# A nanobody against a BlaI/MecI/CopY family regulator

The target is a BlaI/MecI/CopY family transcriptional regulator from Dubosiella: MKILTGREFEVMKVIWDANKSLSAGEIQNKLPDLSIYSVQQVLRKLLKDGFVYIEKSKIQVKALTRFFAPVIKESDYVHSFISPQSSFEIASWLIQETQDKEAIQRIEKLIREKKKEWESLDE

The starting nanobody, numbered sequentially along its chain, is: EVQLVESGGGLVQPGGSLRLSCAASGSLKNVLFEAWYRQAPGKGRELVAGIRRDGGINYADSVKGRFTISRDNAKNTLYLQMNSLRPEDTAVYYCAFYEWDKSRGRIYKYWGQGTLVTVSS

The two are predicted to dock like this:
């Protein structure tokens, strides 16, 4: 997957952390060191490269405002660069260090489901 | 090479129903997002409904409760069931697929040719 530049990653991180689609203005509010023009130019590149899509458009403040949502999850992006061995190491560290009992239960369920899948394969 | 062919458009009365189909030819391996877009005369292309790779589904507010997006993996076909159609739903409807090309490290968008839906008395 294309490596995001520093500014592209900052914009994507704001979008990934949101629970909703965001306008350029809303993104810029979270990135005060970038101008609105810089945010808009980054969004044009991310849109062209397929990292975001326009989920909706509304007329706000006398202009058409576009709202952007991610095409891929942050985990998909990160996973595209990580070797299988590194992925295993990261998962192991998560399990060993987590204090979230519910997260462990969710991981345990995924393991059971995977074992069930293997039992159904003939090859 | 992947080609997308939409079908199922036509003329329908307000309150009527249509089902759009998008057949994909060729092999799509790493599909990230499958969607229906529409473009009314004099307007920009807008998202109608989309399915993400994790199965999450998004609808435009204007179609929630009336339209249903679905996929038949065996037929490699994306569907849009459109119920309670209104004149404002009149548009050319396009299907789109976002694919991750691992060998090039890029996300590609594929668009169909479009199918016309007209909702009129």
């Amino acid at each position: 997957m294309k490596i995001l530049t520093g500014r592209e990653f900052e914009v994507m991180k704001v979008i990934w952390d949101a629970n909703k689609s965001l306008s350029a203005g809303e993104i810029q509010n979270k990135l005060p060191d970038l101008s609105i023009y810089s945010v808009q130019q980054v969004l044009r590149k991310l849109l062209k490269d397929g990292f975001v899509y326009i989920e909706k458009s509304k007329i706000q403040v006398k202009a058409l405002t576009r709202f952007f949502a991610p095409v891929i999850k942050e985990s998909d992006y990160v996973h595209s660069f990580i070797s299988p061995q590194s992925s295993f190491e990261i998962a192991s560290w998560l399990i060993q260090e987590t204090q979230d009992k519910e997260a462990i239960q969710r991981i345990e369920k995924l393991i059971r489901e995977k074992k069930k899948e293997w039992e159904s394969l003939d090859e | 090479e992947v080609q997308l062919v939409e079908s199922g458009g036509g003329l329908v009365q307000p309150g009527g129903s249509l089902r759009l189909s998008c057949a994909a030819s060729g092999s799509l391996k790493n599909v990230l997002f499958e969607a229906w877009y529409r473009q009314a005369p004099g307007k920009g292309r807008e998202l109608v409904a989309g399915i993400r790779r994790d199965g999450g589904i998004n609808y435009a507010d204007s179609v929630k409760g009336r339209f249903t997006i679905s996929r038949d993996n065996a037929k490699n076909t994306l569907y849009l069931q459109m119920n309670s159609l209104r004149p404002e739903d009149t548009a050319v409807y396009y299907c789109a697929f976002y694919e991750w090309d691992k060998s090039r490290g890029r996300i590609y968008k594929y668009w169909g040719q479009g199918t016309l839906v007209t909702v009129s008395s």

All structures and binding effects here, however plausible, are computed predictions rather than measurements.

## The CDR loops

In trial 1, changing binder Arg53 to Phe in CDR2 and Lys109 to Arg in CDR3 seems to diminish predicted affinity. The comparison is always with the reference, the best design so far, which for now is the starting nanobody. Neither design can be placed reliably on the target, so contacts cannot explain the difference, and both substitutions are dropped.

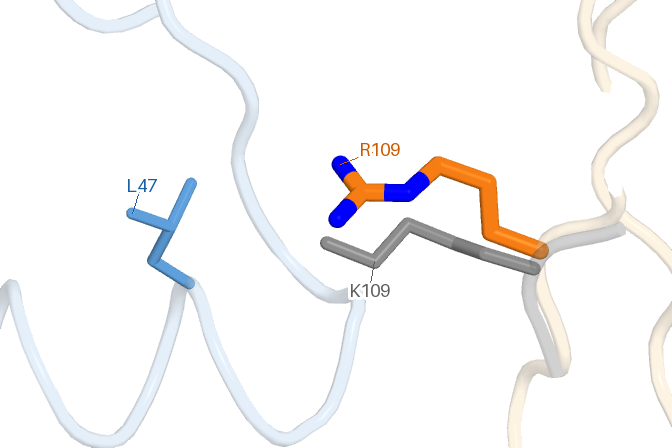
Binder Lys109 to Arg is shown with target Leu47, with the old side chain gray, the new one orange and the target blue, as in all the close-ups. These views use one predicted model apiece and draw its polar contacts as dashes; the text goes by what most predictions agree on, which may be fewer bonds.

Carrying Leu32 to Met and Phe33 to Ser in CDR1, plus Asn58 to Trp in CDR2, the modelled complex of trial 2 appears less stable than the reference. The binding geometry is again uncertain before and after, so there is no structural explanation. The starting design stays.

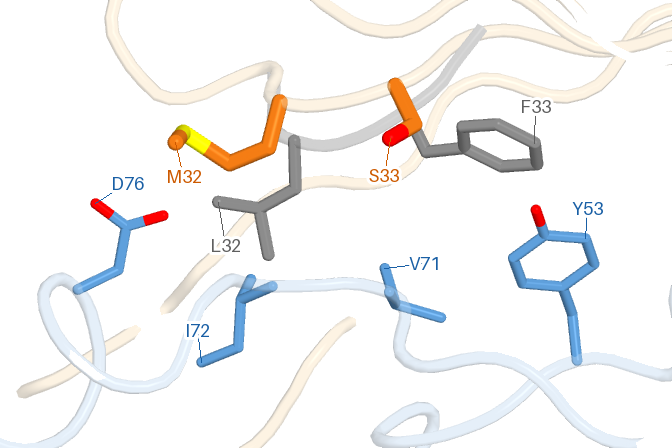
Binder Leu32 to Met and Phe33 to Ser are shown with target Tyr53, Val71, Ile72 and Asp76.

For trial 3, consider Gly105 to Val in CDR3. Relative to the reference, predicted affinity is greatly raised. The nanobody now takes up a defined position, with its Val105 resting against target Met1, Lys2, Tyr77 and Phe81. Glycine has no side chain to offer this largely hydrophobic patch, whereas valine can bury a compact nonpolar group and may also stiffen the loop. The substitution comes alone, so it earns the credit, and this variant becomes the reference.

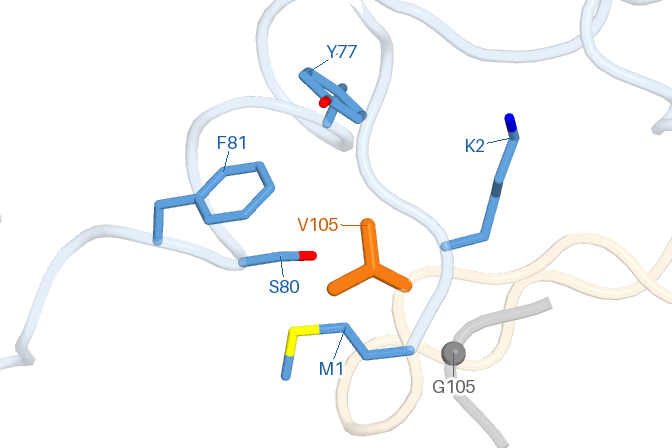
Binder Gly105 to Val is shown with target Met1, Lys2, Tyr77, Ser80 and Phe81.

With Leu32 to Trp, Arg52 to Val in CDR2 and Val105 to Tyr, the binder of trial 4 is predicted to grip the target far worse. In the reference, binder Leu32 lies against target Val71 and Ile72, and binder Arg52 grazes target Tyr53 and Glu55. The variant has no dependable placement. Large rings may not fit where leucine and valine sat, though no single substitution can be blamed. None is kept.

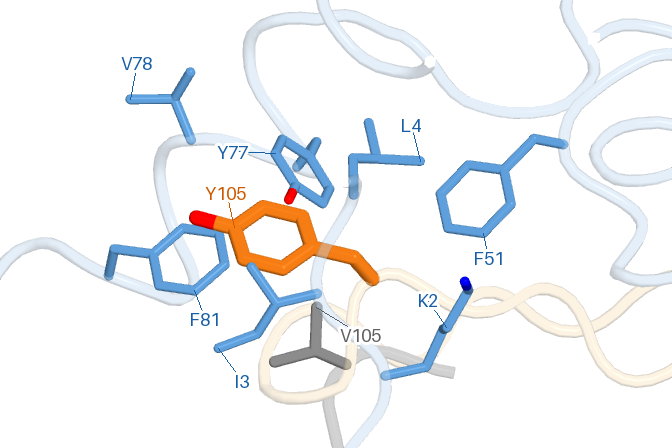
Binder Val105 to Tyr is laid onto the earlier design's pose, with target Lys2, Ile3, Leu4, Phe51, Tyr77, Val78 and Phe81.

## Side chains of CDR1 and CDR3

Next to the reference, the trial 5 variant, with Leu32 to Asn and Lys109 to Gln, is predicted to bind better. Binder Asn32 gives up target Val71 but stays against Ile72 and adds a hydrogen bond to Asp76. Binder Lys109 had hydrogen bonds to the target backbone at Leu47 and Lys48; glutamine keeps the bond to Lys48 and settles against Gly50.

Elsewhere, the backbone of binder Lys102 gains a hydrogen bond to target Ser80 and binder Ile107 reaches target Val71, while binder Arg104 loses a backbone hydrogen bond with target Lys2. Neutral amides plausibly suit the polar groups near positions 32 and 109, but their separate effects are unknown. Both are carried forward.

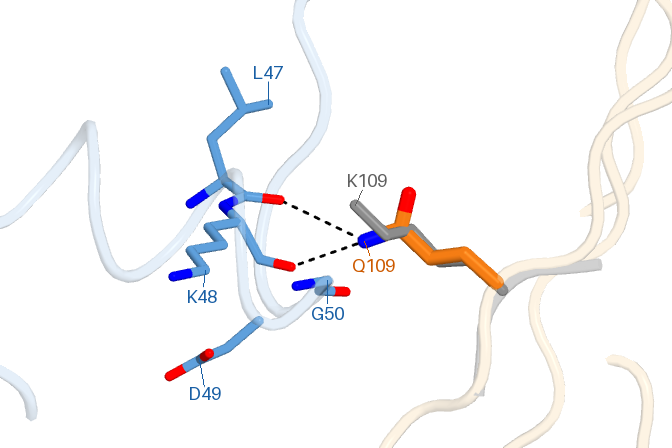
Binder Lys109 to Gln is shown with target Leu47, Lys48, Asp49 and Gly50.

In trial 6, Lys102 to Arg in CDR3 seems to leave predicted affinity intact. Either residue lies along target His79 and Ser80 and bonds to Ser80 through its backbone. Arginine adds hydrogen bonds to the side chain and backbone of that histidine, but these may merely replace bonds to water. The reference keeps lysine.

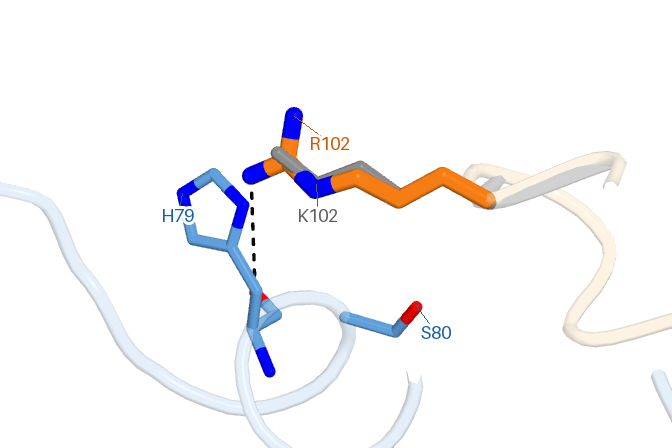
Binder Lys102 to Arg is shown with target His79 and Ser80.

Carrying Phe33 to Trp in CDR1, with Ser103 to Ile and Arg104 to Lys in CDR3, the modelled complex of trial 7 appears less stable than the reference. Either ring at binder position 33 meets target Tyr53. Binder position 103 loses its faint contact with target Met1, and position 104 still only brushes target Met1 and Lys2.

The clearer losses lie elsewhere: binder Asn32 no longer bonds to target Asp76, and the binder's framework Leu47 leaves target Glu55. This suggests a shift in how the nanobody sits. The substitutions are discarded.

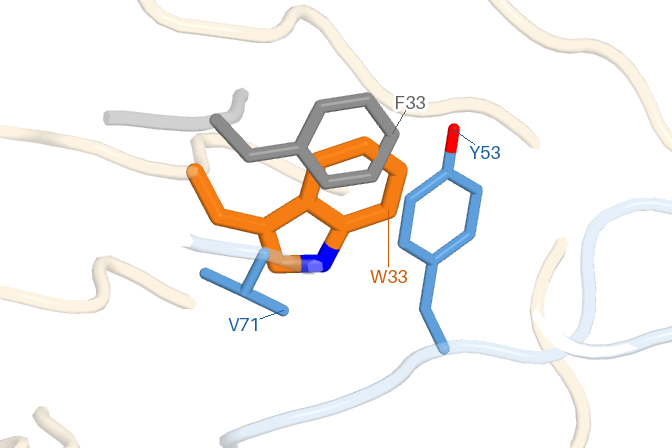
Binder Phe33 to Trp is shown with target Tyr53 and Val71.

For trial 8, consider Trp100 to Tyr and Lys102 to Arg, both in CDR3. Predicted affinity is neither clearly raised nor lowered. Binder Trp100 covers target Phe51, Ile72, Asp76 and Tyr77; tyrosine loses Phe51 but forms a hydrogen bond to Ser80. Binder Arg102 again bonds to target His79. Meanwhile, binder Asp54 gains a salt bridge with target Lys73, and binder Tyr98 leaves target Gly50. Gains and losses may cancel, and the reference stands.

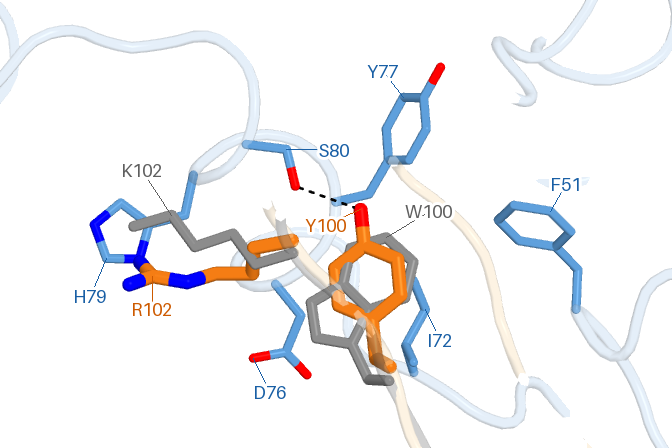
Binder Trp100 to Tyr and Lys102 to Arg are shown with target Phe51, Ile72, Asp76, Tyr77, His79 and Ser80.

With Asn32 to Leu in CDR1 and Arg106 to Val in CDR3, the binder of trial 9 is expected to grip about as well as the reference. Leucine trades the hydrogen bond to target Asp76 for renewed contact with Val71. Valine touches target Lys2 as arginine did, while binder Ile107 slips off target Val71. Position 32 thus seems able to use either polar or nonpolar neighbours, although the second substitution could mask a cost. Neither is adopted.

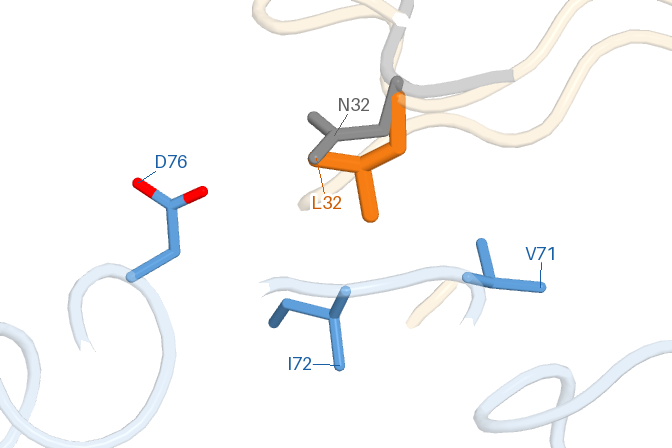
Binder Asn32 to Leu is shown with target Val71, Ile72 and Asp76.

## CDR2 and the middle of CDR3

Next to the reference, the trial 10 variant, with Arg52 to His, Asn58 to Arg and Arg106 to Thr, is predicted to bind better. Where binder Arg52 only skimmed the surface, histidine sits against target Tyr53 and forms a hydrogen bond to it. Binder Arg58 lies along target Glu55, replacing asparagine's hydrogen bond with a salt bridge, and nearby binder Asp54 pairs with target Lys73.

In CDR3, Thr106 retains little contact with target Lys2, and binder Ile107 loses target Val71. The gain therefore probably comes from a closer match of shape and charge in CDR2, though no variant isolates it. All three substitutions enter the reference.

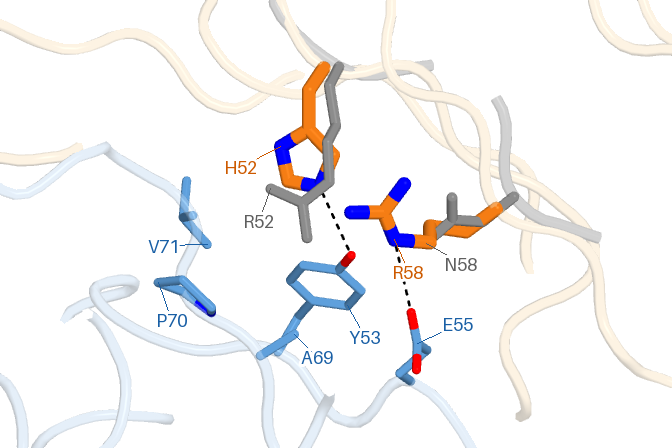
Binder Arg52 to His and Asn58 to Arg are shown with target Tyr53, Glu55, Ala69, Pro70 and Val71.

In trial 11, Lys102 to Arg, made on this new reference, seems to leave computed affinity essentially unchanged. Arginine once more adds hydrogen bonds to target His79, while binder Trp100 loses touch with target Phe51. Extra hydrogen bonds in a model need not make a better design, and lysine stays.

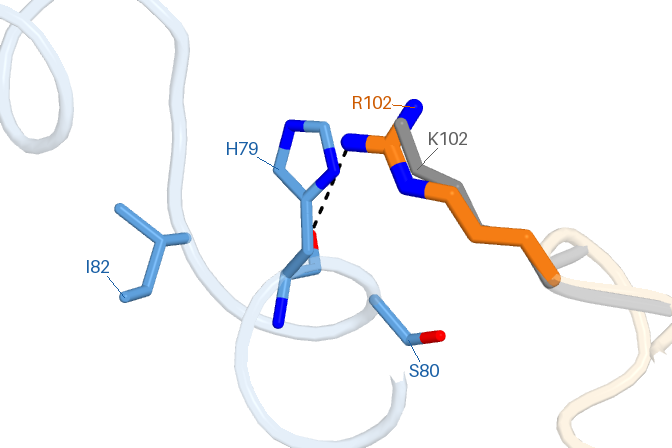
Binder Lys102 to Arg is shown with target His79, Ser80 and Ile82.

Carrying binder Asp54 to Ala, Arg104 to Glu and Thr106 to Pro, the modelled complex of trial 12 appears far less stable than the reference. It has no well-defined arrangement. Alanine cannot keep the salt bridge to target Lys73. In the current reference, binder Arg104 again shares a backbone hydrogen bond with target Lys2, which a reversed charge or a rigid proline nearby might disturb. These possible causes cannot be separated, and the variant is set aside.

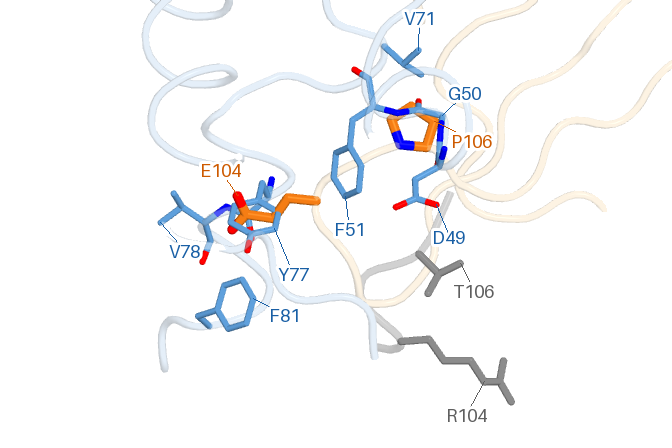
Binder Arg104 to Glu and Thr106 to Pro are laid onto the earlier design's pose, with target Asp49, Gly50, Phe51, Val71, Tyr77, Val78 and Phe81.

For trial 13, consider binder Asp54 to Tyr, Arg58 to Tyr and Val105 to Glu. Relative to the reference, predicted affinity is sharply lowered, and the nanobody finds no reliable seat. The tyrosines remove the charges that paired with target Lys73 and Glu55. Glutamate puts a charge where valine met target Met1, Tyr77 and Phe81, and burying it there would probably be costly. Any of these could contribute, and none is retained.

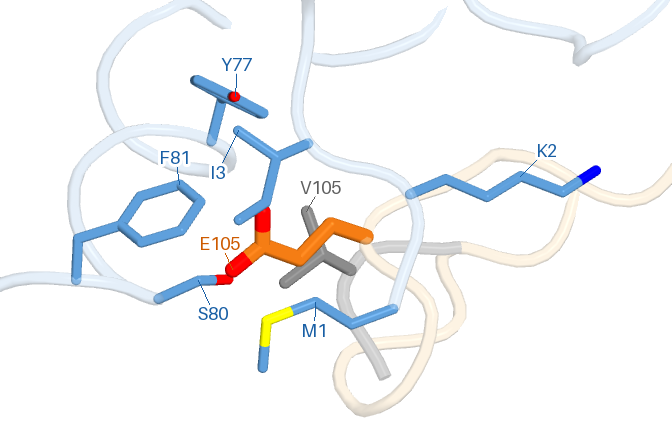
Binder Val105 to Glu is laid onto the earlier design's pose, with target Met1, Lys2, Ile3, Tyr77, Ser80 and Phe81.

With Phe33 to Leu, Lys102 to Arg and Val105 to Pro, the binder of trial 14 is predicted to grip far worse. Binder Leu33 keeps target Tyr53 and adds Val71, but binder Pro105 loses target Tyr77 and Phe81 and scarcely reaches Met1 and Lys2. Valine's backbone hydrogen bond with target Lys2 disappears, as do the bonds from binder positions 102 and 32 to target Ser80 and Asp76, respectively.

Since Arg102 alone was neutral, proline is the likeliest cause: it lacks a backbone NH and restricts the loop's shape. The leucine is not ruled out, however. The reference is unchanged.

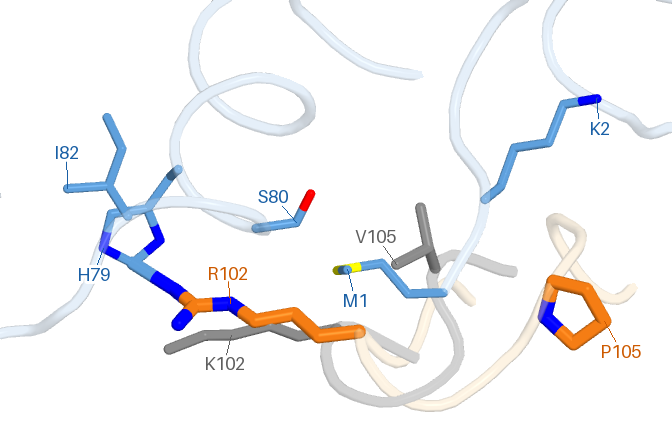
Binder Val105 to Pro and Lys102 to Arg are shown with target Met1, Lys2, His79, Ser80 and Ile82, the old binder laid onto the new pose.

## The flanks of CDR3

Next to the reference, the trial 15 variant, with Phe33 to Trp, Arg58 to Lys and Ile107 to Phe, is predicted to bind much worse. Binder Phe107 keeps isoleucine's contacts with target Gly50, Phe51 and Ile72, binder Trp33 keeps target Tyr53, and both add target Val71. Binder Lys58 preserves the salt bridge to target Glu55 but no longer lies along it.

Binder Val105 moves from target Tyr77 to Ser80, to which binder Trp100 now bonds. The larger rings may displace CDR3, but the contacts do not readily explain so large a loss. Nothing is carried forward.

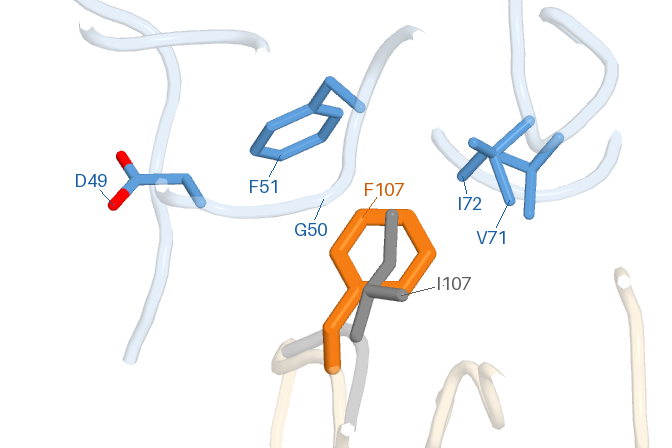
Binder Ile107 to Phe is shown with target Asp49, Gly50, Phe51, Val71 and Ile72.

In trial 16, combining binder His52 to Met, Trp100 to Val and Gln109 to Arg seems to diminish predicted affinity greatly. No trustworthy geometry remains, so we can reason only from the old contacts. Methionine is a poor replacement for histidine as a hydrogen bond partner to target Tyr53, and valine is probably too small to span target Phe51, Ile72, Asp76 and Tyr77. Arginine also brings a positive charge near target Lys48. All three are dropped.

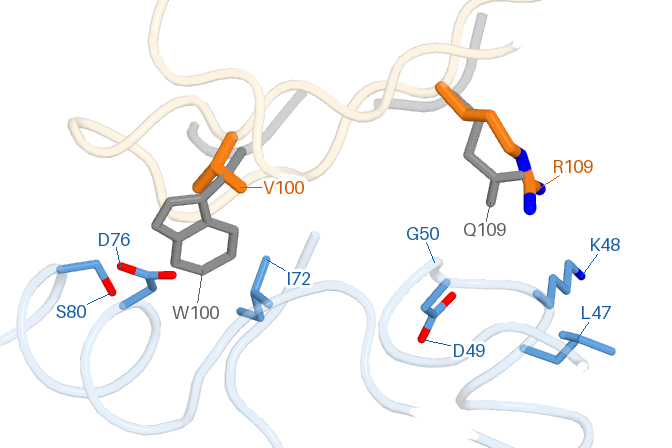
Binder Trp100 to Val and Gln109 to Arg are shown with target Leu47, Lys48, Asp49, Gly50, Ile72, Asp76 and Ser80.

Carrying binder Trp100 to Tyr alone, the modelled complex of trial 17 appears about as stable as the reference. As in trial 8, tyrosine holds target Ile72, Asp76 and Tyr77 and exchanges contact with Phe51 for a hydrogen bond to Ser80. Either aromatic side chain apparently serves here, and tryptophan is retained.

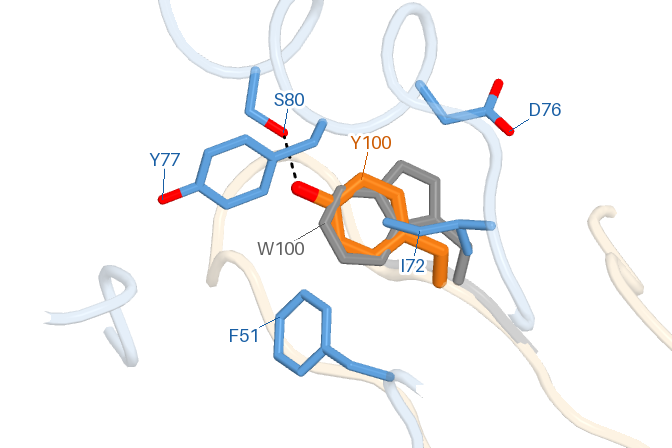
Binder Trp100 to Tyr is shown with target Phe51, Ile72, Asp76, Tyr77 and Ser80.

For trial 18, consider Tyr98 to Asn in CDR3. Relative to the reference, predicted affinity is greatly lowered. Tyrosine lies across target Gly50 and Val71, whereas asparagine reaches only Val71, and binder Gln109 also loses its hydrogen bond to the backbone of target Lys48. Glycine leaves the target backbone open to a flat ring, so tyrosine probably both covers that surface and steadies the neighbouring contacts. The loss belongs to this one substitution, and Tyr98 stays.

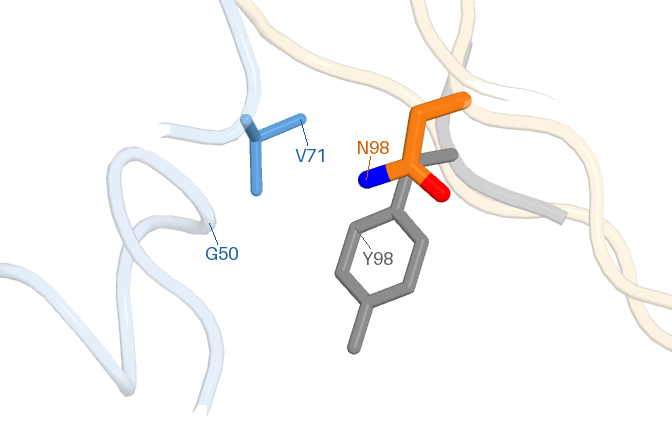
Binder Tyr98 to Asn is shown with target Gly50 and Val71.

## The interface as a whole

The best design overall is the one from trial 10: EVQLVESGGGLVQPGGSLRLSCAASGSLKNVNFEAWYRQAPGKGRELVAGIHRDGGIRYADSVKGRFTISRDNAKNTLYLQMNSLRPEDTAVYYCAFYEWDKSRVTIYQYWGQGTLVTVSS

It carries Leu32 to Asn, Arg52 to His, Asn58 to Arg, Gly105 to Val, Arg106 to Thr and Lys109 to Gln. It is predicted to bind far better than the starting nanobody, with moderate confidence in the modelled interface.

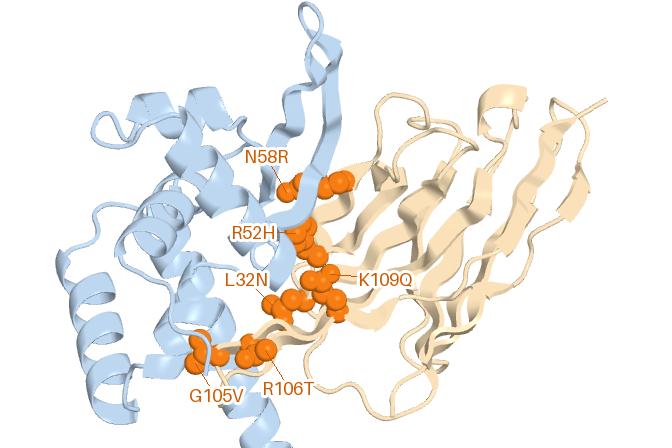
The whole final complex is shown with the target pale blue, the binder pale orange and the side chains that differ from the start as orange spheres.

The predictions favor a CDR3 that covers the target's nonpolar surface. The firmest evidence, from single substitutions, supports a compact hydrophobic valine at binder position 105, against target Met1, Tyr77 and Phe81, and a tyrosine ring at position 98, over target Gly50 and Val71. Binder position 100 accepts Trp or Tyr, and position 102 accepts Lys or Arg. Binder Ile107 and, in CDR1, Phe33 extend the nonpolar contact.

Around this core, the predictions favor matched polar partners, although the evidence comes from combined substitutions. Binder Arg53, Asp54 and Arg58 form salt bridges with target Asp76, Lys73 and Glu55, respectively. Binder Asn32, His52 and Gln109 form hydrogen bonds with target Asp76, Tyr53 and the Lys48 backbone, though leucine may also serve at position 32.

The predictions disfavor shrinking binder Tyr98 to Asn or leaving glycine at 105. With less certainty about individual causes, they also argue against Tyr, Glu or Pro at 105, a small side chain at 100, bulkier rings at 33 and 107, and removing the CDR2 charges that complement the target.